User: The target is a bacterial resolvase/invertase-type recombinase catalytic domain-containing protein.

Target sequence: MKKIGYIKASLKEEVEEQSESLIAAGCSKIYVEPVNNFNFQNKVKLAQVIEILKSKDTLAVTRLSILSSSVQTLLELMFTLEEKEIILEATKQQYISSNSYNLDELLFFLSEFIEDIRVEKQAAGIQKAKDECRRLGRPPKLSHKEVLKAIELKQNNTSQQVANRFGVGRSTLYRHIAKYKEAS

Starting minibinder: SLEFDFQELLEMLARAKSPKMEATVLMAMLLTLQMMKEARRRGEPVSIKDIKISERQFLEAKRRYEEKQAQ

A model of the two together, with the target as the first chain:
């Protein structure tokens, strides 16, 4: 039985930090997903790693968000690994798929995944906005956490009061809230 | 009487129009995964297509989500 590590560069975790965690978890070999071409075929290395893993082997990552950027894709991958009897471990979440978990525990791991994805997307959006700001000036915008808070605050406050609290115009506030409701 | 398989849950997730329904479907999909793992521990040959969630199990997932939101 082998434990094989998988690394993908992220804005949250450096490759070296991931490697240290995976070595400490007992990975015998670690594969790194290349980031150099930015094409549609992301995670070609992950697919290759899954092909070489055998029944009762372990695929280890630091966090589940390394494997996927959507809950749907994550769950599809988790079913694929279970069908192949491959154990999935997320070392920094203390998740091991061979353990028995109740539904509340599984929801906790999923909530960590959702939050990790939100943070990664926010960081990517902030970097793009900074690059545009250097050329054209910086527009204000709201994070997903700020949009959720804004929706909550509107229950008892005017839209202008909520917009003022977040340092945005009312039109920006309405646009973000509308986008969130449309996506729901 | 109704049962939901993995593919039906996946389609329901794609069509979910609210965070509440999305979370309910996700919880039901997690139950499907847990059932598959339990069947494998019993030595049963199991495919994703063989696992079904009953309407009762789906409503239980919804109830648990609603309880978490009330916290």
């Amino acid at each position: 039985m082998k434990k094989i590590g998988y690394i993908k560069a992220s804005l949250k975790e450096e490759v070296e930090e991931q490697s240290e965690s995976l070595i400490a978890a007992g990975c015998s070999k670690i594969y790194v997903e290349p980031v150099n071409n930015f094409n549609f075929q992301n995670k070609v290395k992950l697919a290759q790693v899954i092909e070489i893993l055998k029944s009762k082997d372990t695929l280890a990552v630091t966090r589940l968000s390394i494997l996927s950027s959507s809950v749907q894709t994550l769950l599809e991958l988790m079913f694929t690994l279970e069908e192949k009897e491959i154990i999935l471990e997320a070392t920094k979440q203390q998740y091991i798929s061979s353990n028995s978990y109740n539904l509340d525990e599984l929801l906790f791991f999923l909530s960590e995944f959702i939050e990790d994805i939100r943070v990664e997307k926010q960081a990517a959006g902030i970097q793009k906005a900074k690059d545009e700001c250097r050329r054209l000036g910086r527009p204000p915008k709201l994070s997903h956490k700020e949009v959720l808070k804004a929706i909550e605050l509107k229950q008892n406050n005017t839209s202008q009061q909520v917009a003022n609290r977040f340092g945005v115009g009312r039109s920006t506030l309405y646009r973000h809230i509308a986008k969130y409701k449309e996506a729901s | 009487s109704l049962e939901f398989d993995f593919q039906e849950l996946l389609e329901m997730l794609a069509r979910a129009k609210s965070p509440k329904m999305e979370a309910t479907v996700l919880m039901a999909m997690l139950l499907t995964l847990q059932m598959m793992k339990e069947a494998r521990r019993r030595g049963e040959p199991v495919s994703i297509k063989d696992i079904k969630i009953s309407e009762r199990q789906f409503l239980e997932a919804k109830r648990r989500y609603e309880e978490k939101q009330a916290q």

All structures and binding outcomes here come from computation, not measurement. What does R64S do?

Reply: Predicted affinity is about the same, so the starting design remains the running best. The binder's Arg64, in helix 3, rests against target Leu103, while serine makes no lasting contact. That interaction seems dispensable here.

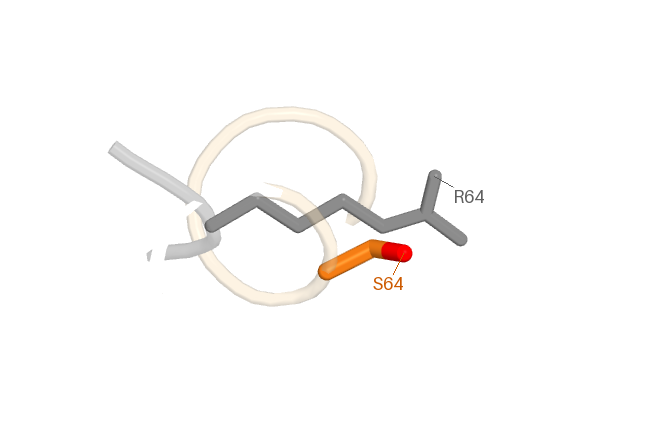
R64S, with the old binder overlaid on the new pose, the old side chain gray and the new orange; no target residue (blue in close-ups) is near enough to draw. Each close-up shows one of several predicted models, with close polar atoms joined by dashes; a bond that most other predictions lack is treated as absent in the text.

User: And R64K?

Reply: Again, predicted affinity hardly moves. Lysine's long stem lies against target Leu103 much as arginine's does. The mutation is not kept.

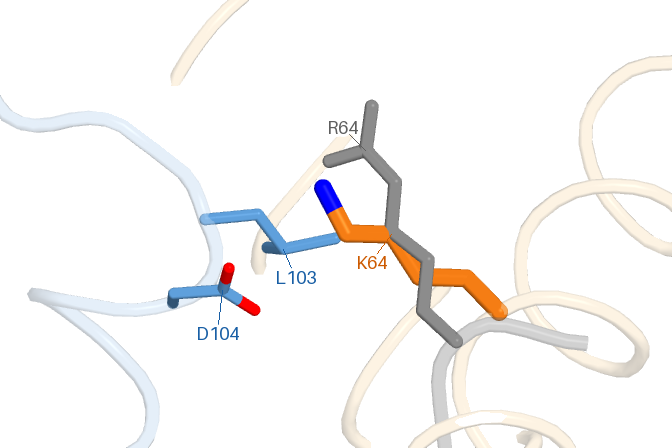
R64K with target Leu103 and Asp104.

User: What about M36S?

Reply: It leaves predicted affinity essentially unchanged and is set aside. In binder helix 2, Met36 touches target Phe79, Glu82 and Glu83, whereas serine hydrogen-bonds to Glu82. The polar contact may make up for the lost packing.

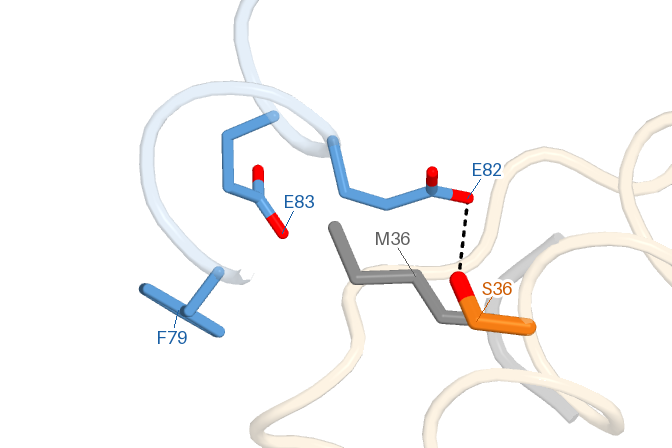
M36S with target Phe79, Glu82 and Glu83.

User: How does L26A fare?

Reply: Predicted affinity is much higher, and this design becomes the running best. Leu26, in binder helix 2, contacts target Val71 and Leu110; alanine keeps only Leu110. Meanwhile, the binder's Leu13 and Glu22 reach Val71, and its Leu30 reaches target Leu75, though some contacts with target Glu76 and Glu83 go. Removing bulk probably lets the neighbors settle onto this hydrophobic patch.

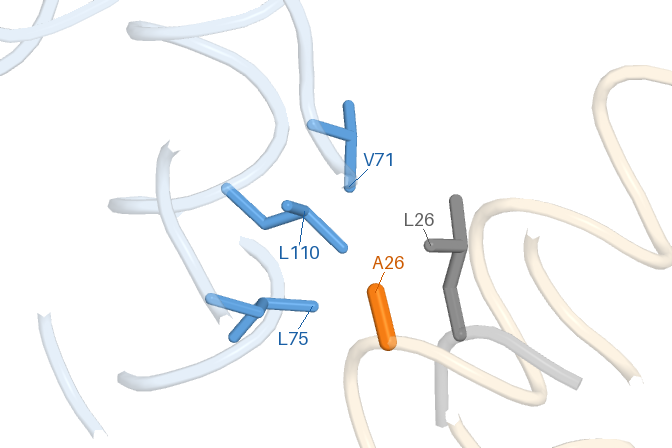
L26A with target Val71, Leu75 and Leu110.

User: What happens with L30S?

Reply: Predicted affinity is far lower, so the mutation is dropped. Leu30, in binder helix 2, nestles among target Leu75, Met78 and Leu106. With serine, no reliable binding arrangement emerges, plausibly because a small polar group cannot fill that greasy site.

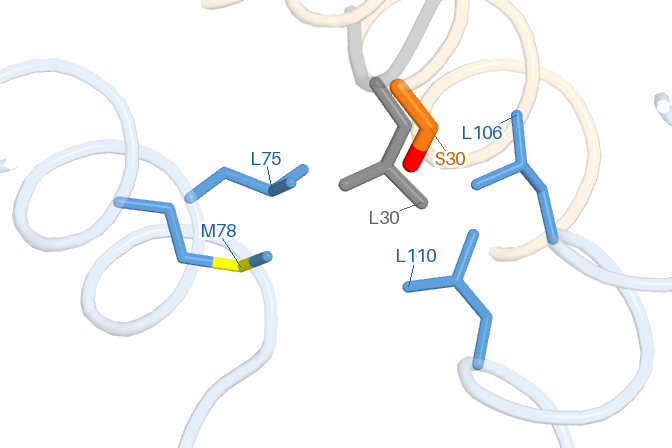
L30S with target Leu75, Met78, Leu106 and Leu110.

User: And A14K?

Reply: This design has higher predicted affinity and takes over as the running best, carrying L26A with it. Ala14, in binder helix 1, only grazes target Gln72, while lysine is long enough to lie against it. Binder Arg64 also gains packing with target Asp104, although binder Tyr65 loosens from target Leu107. The added reach may explain the gain.

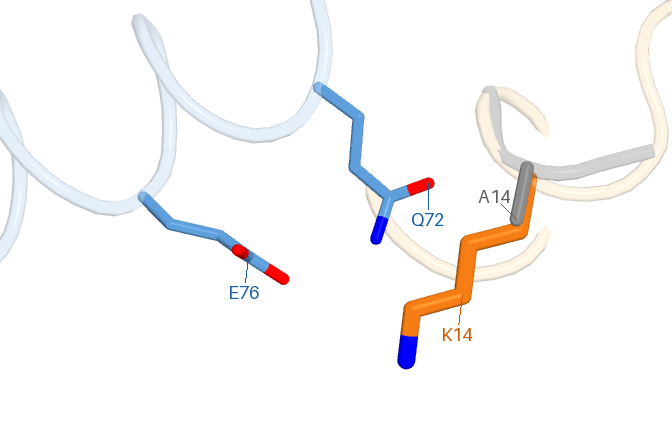
A14K with target Gln72 and Glu76.

User: What does A23Y do?

Reply: It gives much lower predicted affinity and is discarded. Ala23, in binder helix 2, just brushes target Leu110. Tyrosine contacts target Leu103 and Leu106 instead, with the binder sitting differently. The ring probably cannot fit the original arrangement.

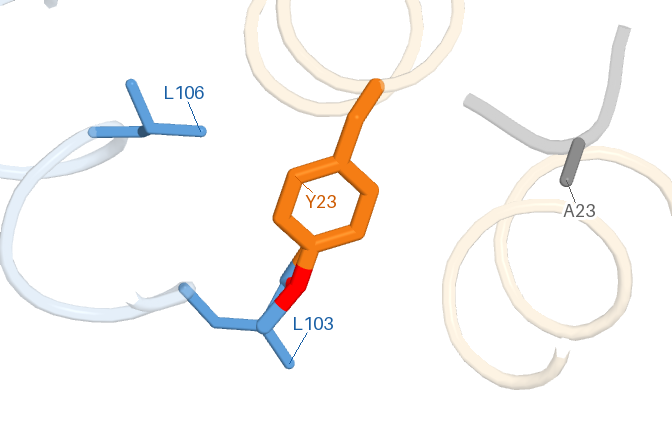
A23Y, with the old binder overlaid on the new pose, beside target Leu103 and Leu106.

User: How about L30Y?

Reply: Predicted affinity is sharply lower, and the binder keeps Leu30. Its fit against target Leu75, Met78 and Leu106 gives way to a complex too uncertain to interpret. Serine may be too small and tyrosine too large, which suggests a site that selects for shape.

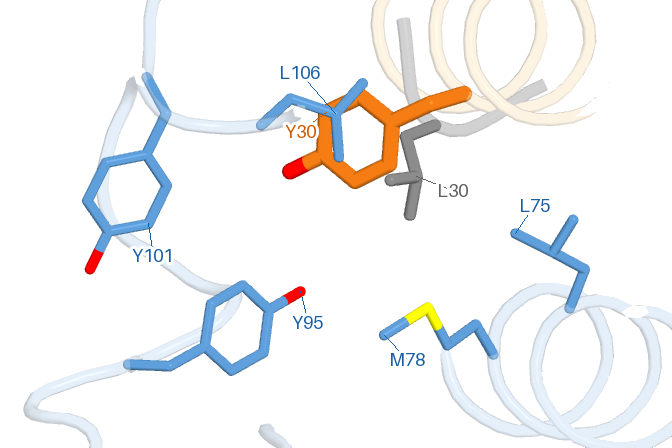
L30Y with target Leu75, Met78, Tyr95, Tyr101 and Leu106.

User: What comes of K68R?

Reply: There is no real change in predicted affinity, so the running best stands. In binder helix 3, both side chains lie against target Leu107, and arginine adds a hydrogen bond to target Ser111. Elsewhere, binder Lys37 trades its salt bridge with target Glu82 for a hydrogen bond to the target's Asn99 backbone. An extra hydrogen bond need not bring a net gain.

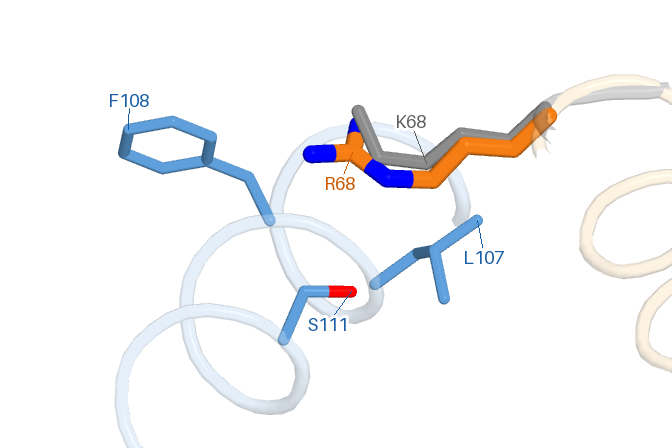
K68R with target Leu107, Phe108 and Ser111.

User: And Q34V?

Reply: Predicted affinity ends up much lower, so Gln34 stays in binder helix 2. It fits against the target loop at Ser100 and Tyr101 and hydrogen-bonds to the Tyr101 backbone. Valine's side chain cannot make that bond and only skims target Tyr101, Leu103 and Leu106. Binder Leu30 also slips off target Leu75 and Met78, suggesting that glutamine helps position the helix.

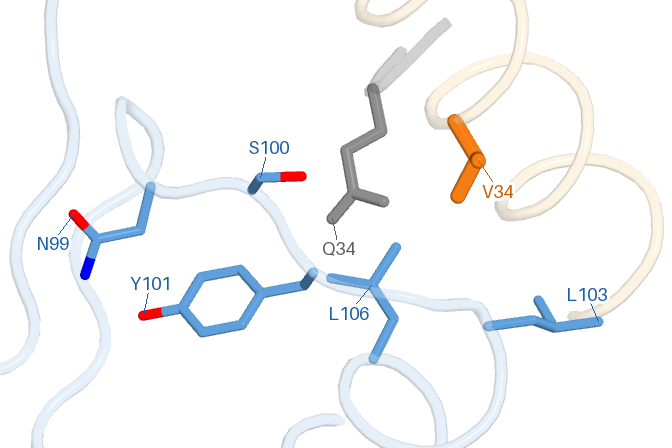
Q34V with target Asn99, Ser100, Tyr101, Leu103 and Leu106.

User: What about L30P?

Reply: The design is dropped, with far lower predicted affinity. As with the other replacements for binder Leu30, no dependable complex is modelled. Proline likely cannot match leucine's packing on target Leu75, Met78 and Leu106, and it may also distort the helix.

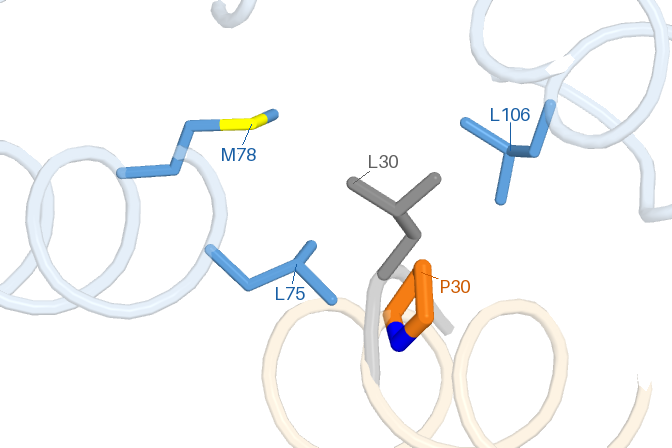
L30P with target Leu75, Met78 and Leu106.

User: How does T32I do?

Reply: Predicted affinity holds level, and the mutation is not adopted. Thr32, in binder helix 2, touches target Phe79 in the starting design but has no persistent target contact in the running best. Isoleucine finds none either.

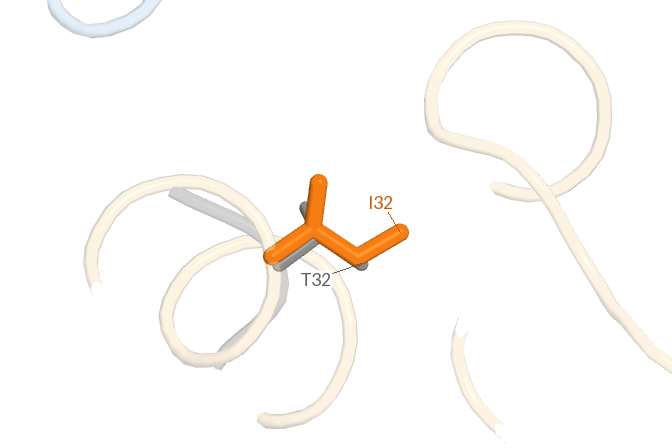
T32I, with no target residue near enough to draw.

User: And L13I?

Reply: Much lower predicted affinity rules it out. Both residues contact target Val71 and Gln72 from binder helix 1, so the direct contacts don't explain the drop. Binder Arg64 loses packing with target Asp104, and binder Lys37 its salt bridge with target Glu82. Isoleucine branches closer to the backbone, which might alter how the helix sits.

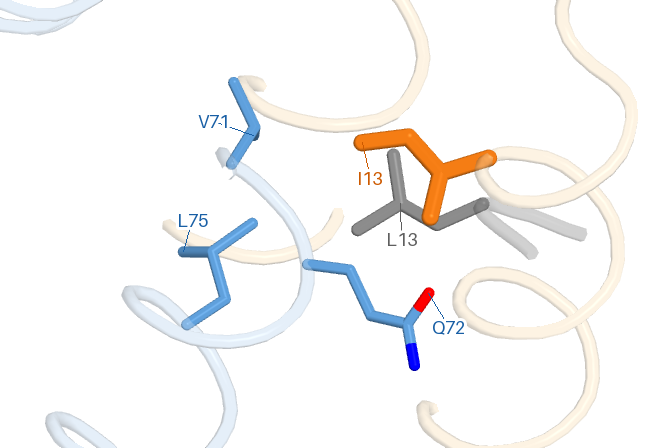
L13I with target Val71, Gln72 and Leu75.

User: What does R40H do?

Reply: Predicted affinity is lower, so arginine is retained. From binder helix 2, Arg40 forms a salt bridge with target Glu82, hydrogen-bonds to its backbone and leans on target Glu85. Histidine still touches and hydrogen-bonds to Glu82 but loses the salt bridge and Glu85. Shorter and mostly neutral, it probably suits this acidic patch less well.

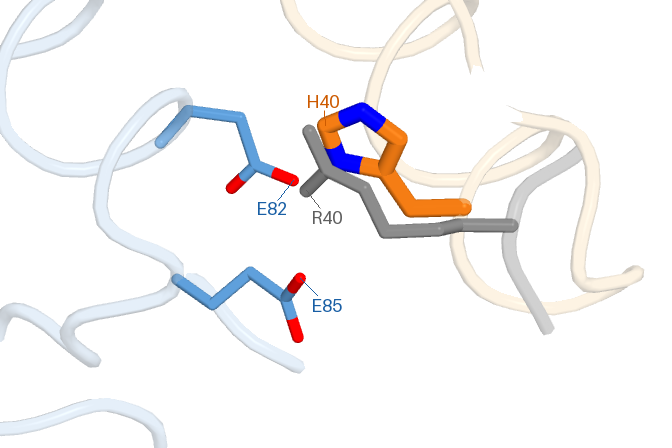
R40H with target Glu82 and Glu85.

User: How about Y65M?

Reply: This design has lower predicted affinity and is not kept. Tyr65, in binder helix 3, hardly reaches target Leu107, whereas methionine packs against it. However, binder Arg64's packing with target Asp104 and binder Lys37's salt bridge with target Glu82 disappear. The local gain may come at the cost of fit elsewhere.

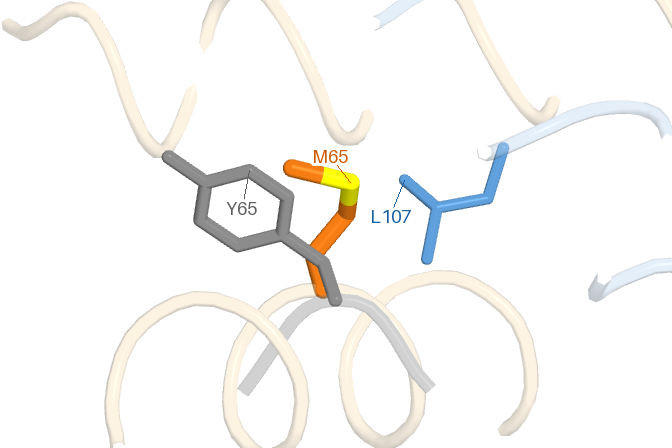
Y65M with target Leu107.

User: What happens with L33Y?

Reply: Predicted affinity comes out far lower, and leucine stays. Tyrosine keeps this helix 2 position's contacts with target Met78, Phe79 and Glu82, even adding a hydrogen bond to Glu82. But binder Leu30 loses target Met78, and binder Gln34 no longer packs against target Ser100 and Tyr101. The larger ring seems to dislodge its neighbors.

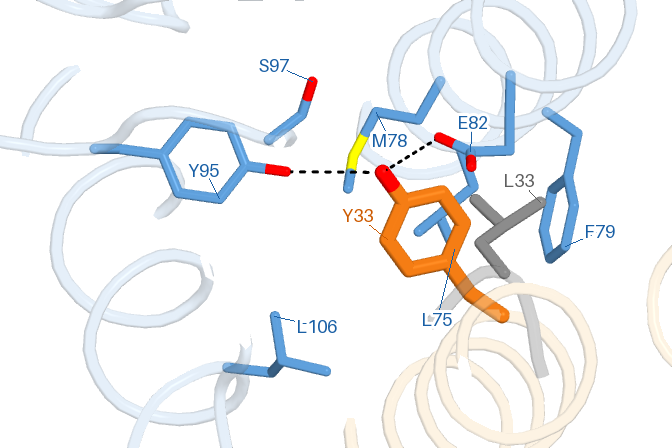
L33Y with nearby target residues, including Met78, Phe79 and Glu82.

User: And A23K?

Reply: It yields lower predicted affinity and is passed over. Where binder Ala23 grazes target Leu110, lysine lies against Leu110 and Ile114, while binder Arg64 loses packing with target Asp104. Together with the tyrosine result, this suggests limited room, and a charge may also suit these hydrophobic neighbors poorly.

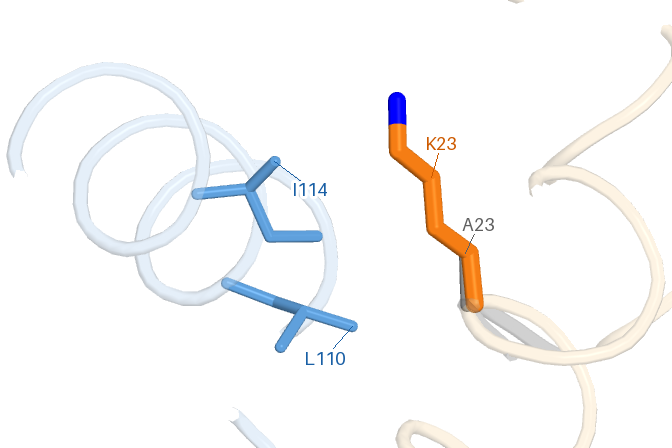
A23K with target Leu110 and Ile114.

User: What about R41K?

Reply: Predicted affinity is practically unchanged, so the running best stands. Either residue hydrogen-bonds from binder helix 2 to the backbone of target Ser98. Binder Lys37 again swaps its target Glu82 salt bridge for the Asn99 backbone, so losing that bridge probably does not by itself explain the earlier drops.

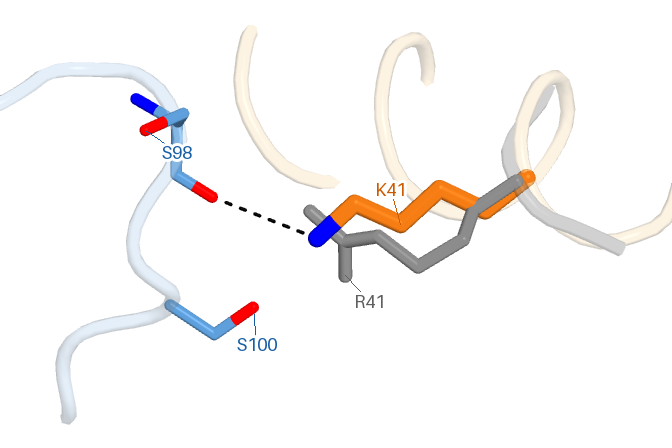
R41K with target Ser98 and Ser100.

User: Which design is best overall, and what does this target want?

Reply: The best is A14K/L26A, with much higher predicted affinity than the start.

Its sequence: SLEFDFQELLEMLKRAKSPKMEATVAMAMLLTLQMMKEARRRGEPVSIKDIKISERQFLEAKRRYEEKQAQ

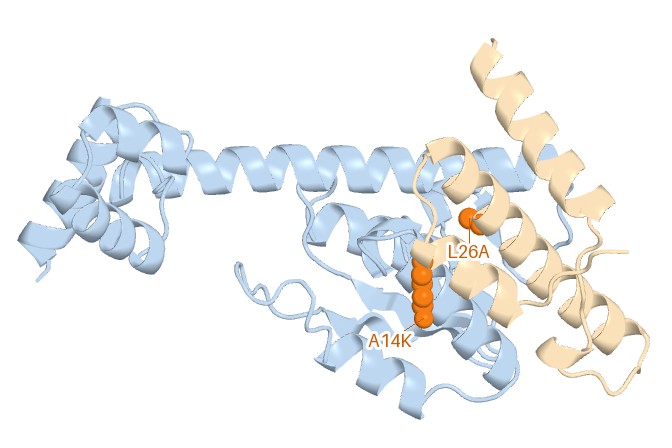
The final complex, with the target pale blue, the binder pale orange and the side chains that differ from the start as orange spheres.

The predictions favor a closely fitted hydrophobic core, with leucine at binder position 30 against target Leu75, Met78 and Leu106, at 33 against Met78 and Phe79, and at 13 against Val71 and Gln72. Beside target Leu110, they favor alanine at binder positions 23 and 26.

Around that core, they favor long polar side chains on the binder: Gln34 bonding to the target's Tyr101 backbone, Arg40 pairing with target Glu82, and Lys14 reaching target Gln72. Binder positions 32, 36, 41, 64 and 68 tolerate the substitutions tried, while tyrosine is preferred to methionine at 65.

The changes to avoid, by these predictions, are bulk at binder positions 23 and 26, reshaping the core leucines, and losing the hydrogen bond at 34 or the charge at 40. A new contact seems to help only when the surrounding fit survives.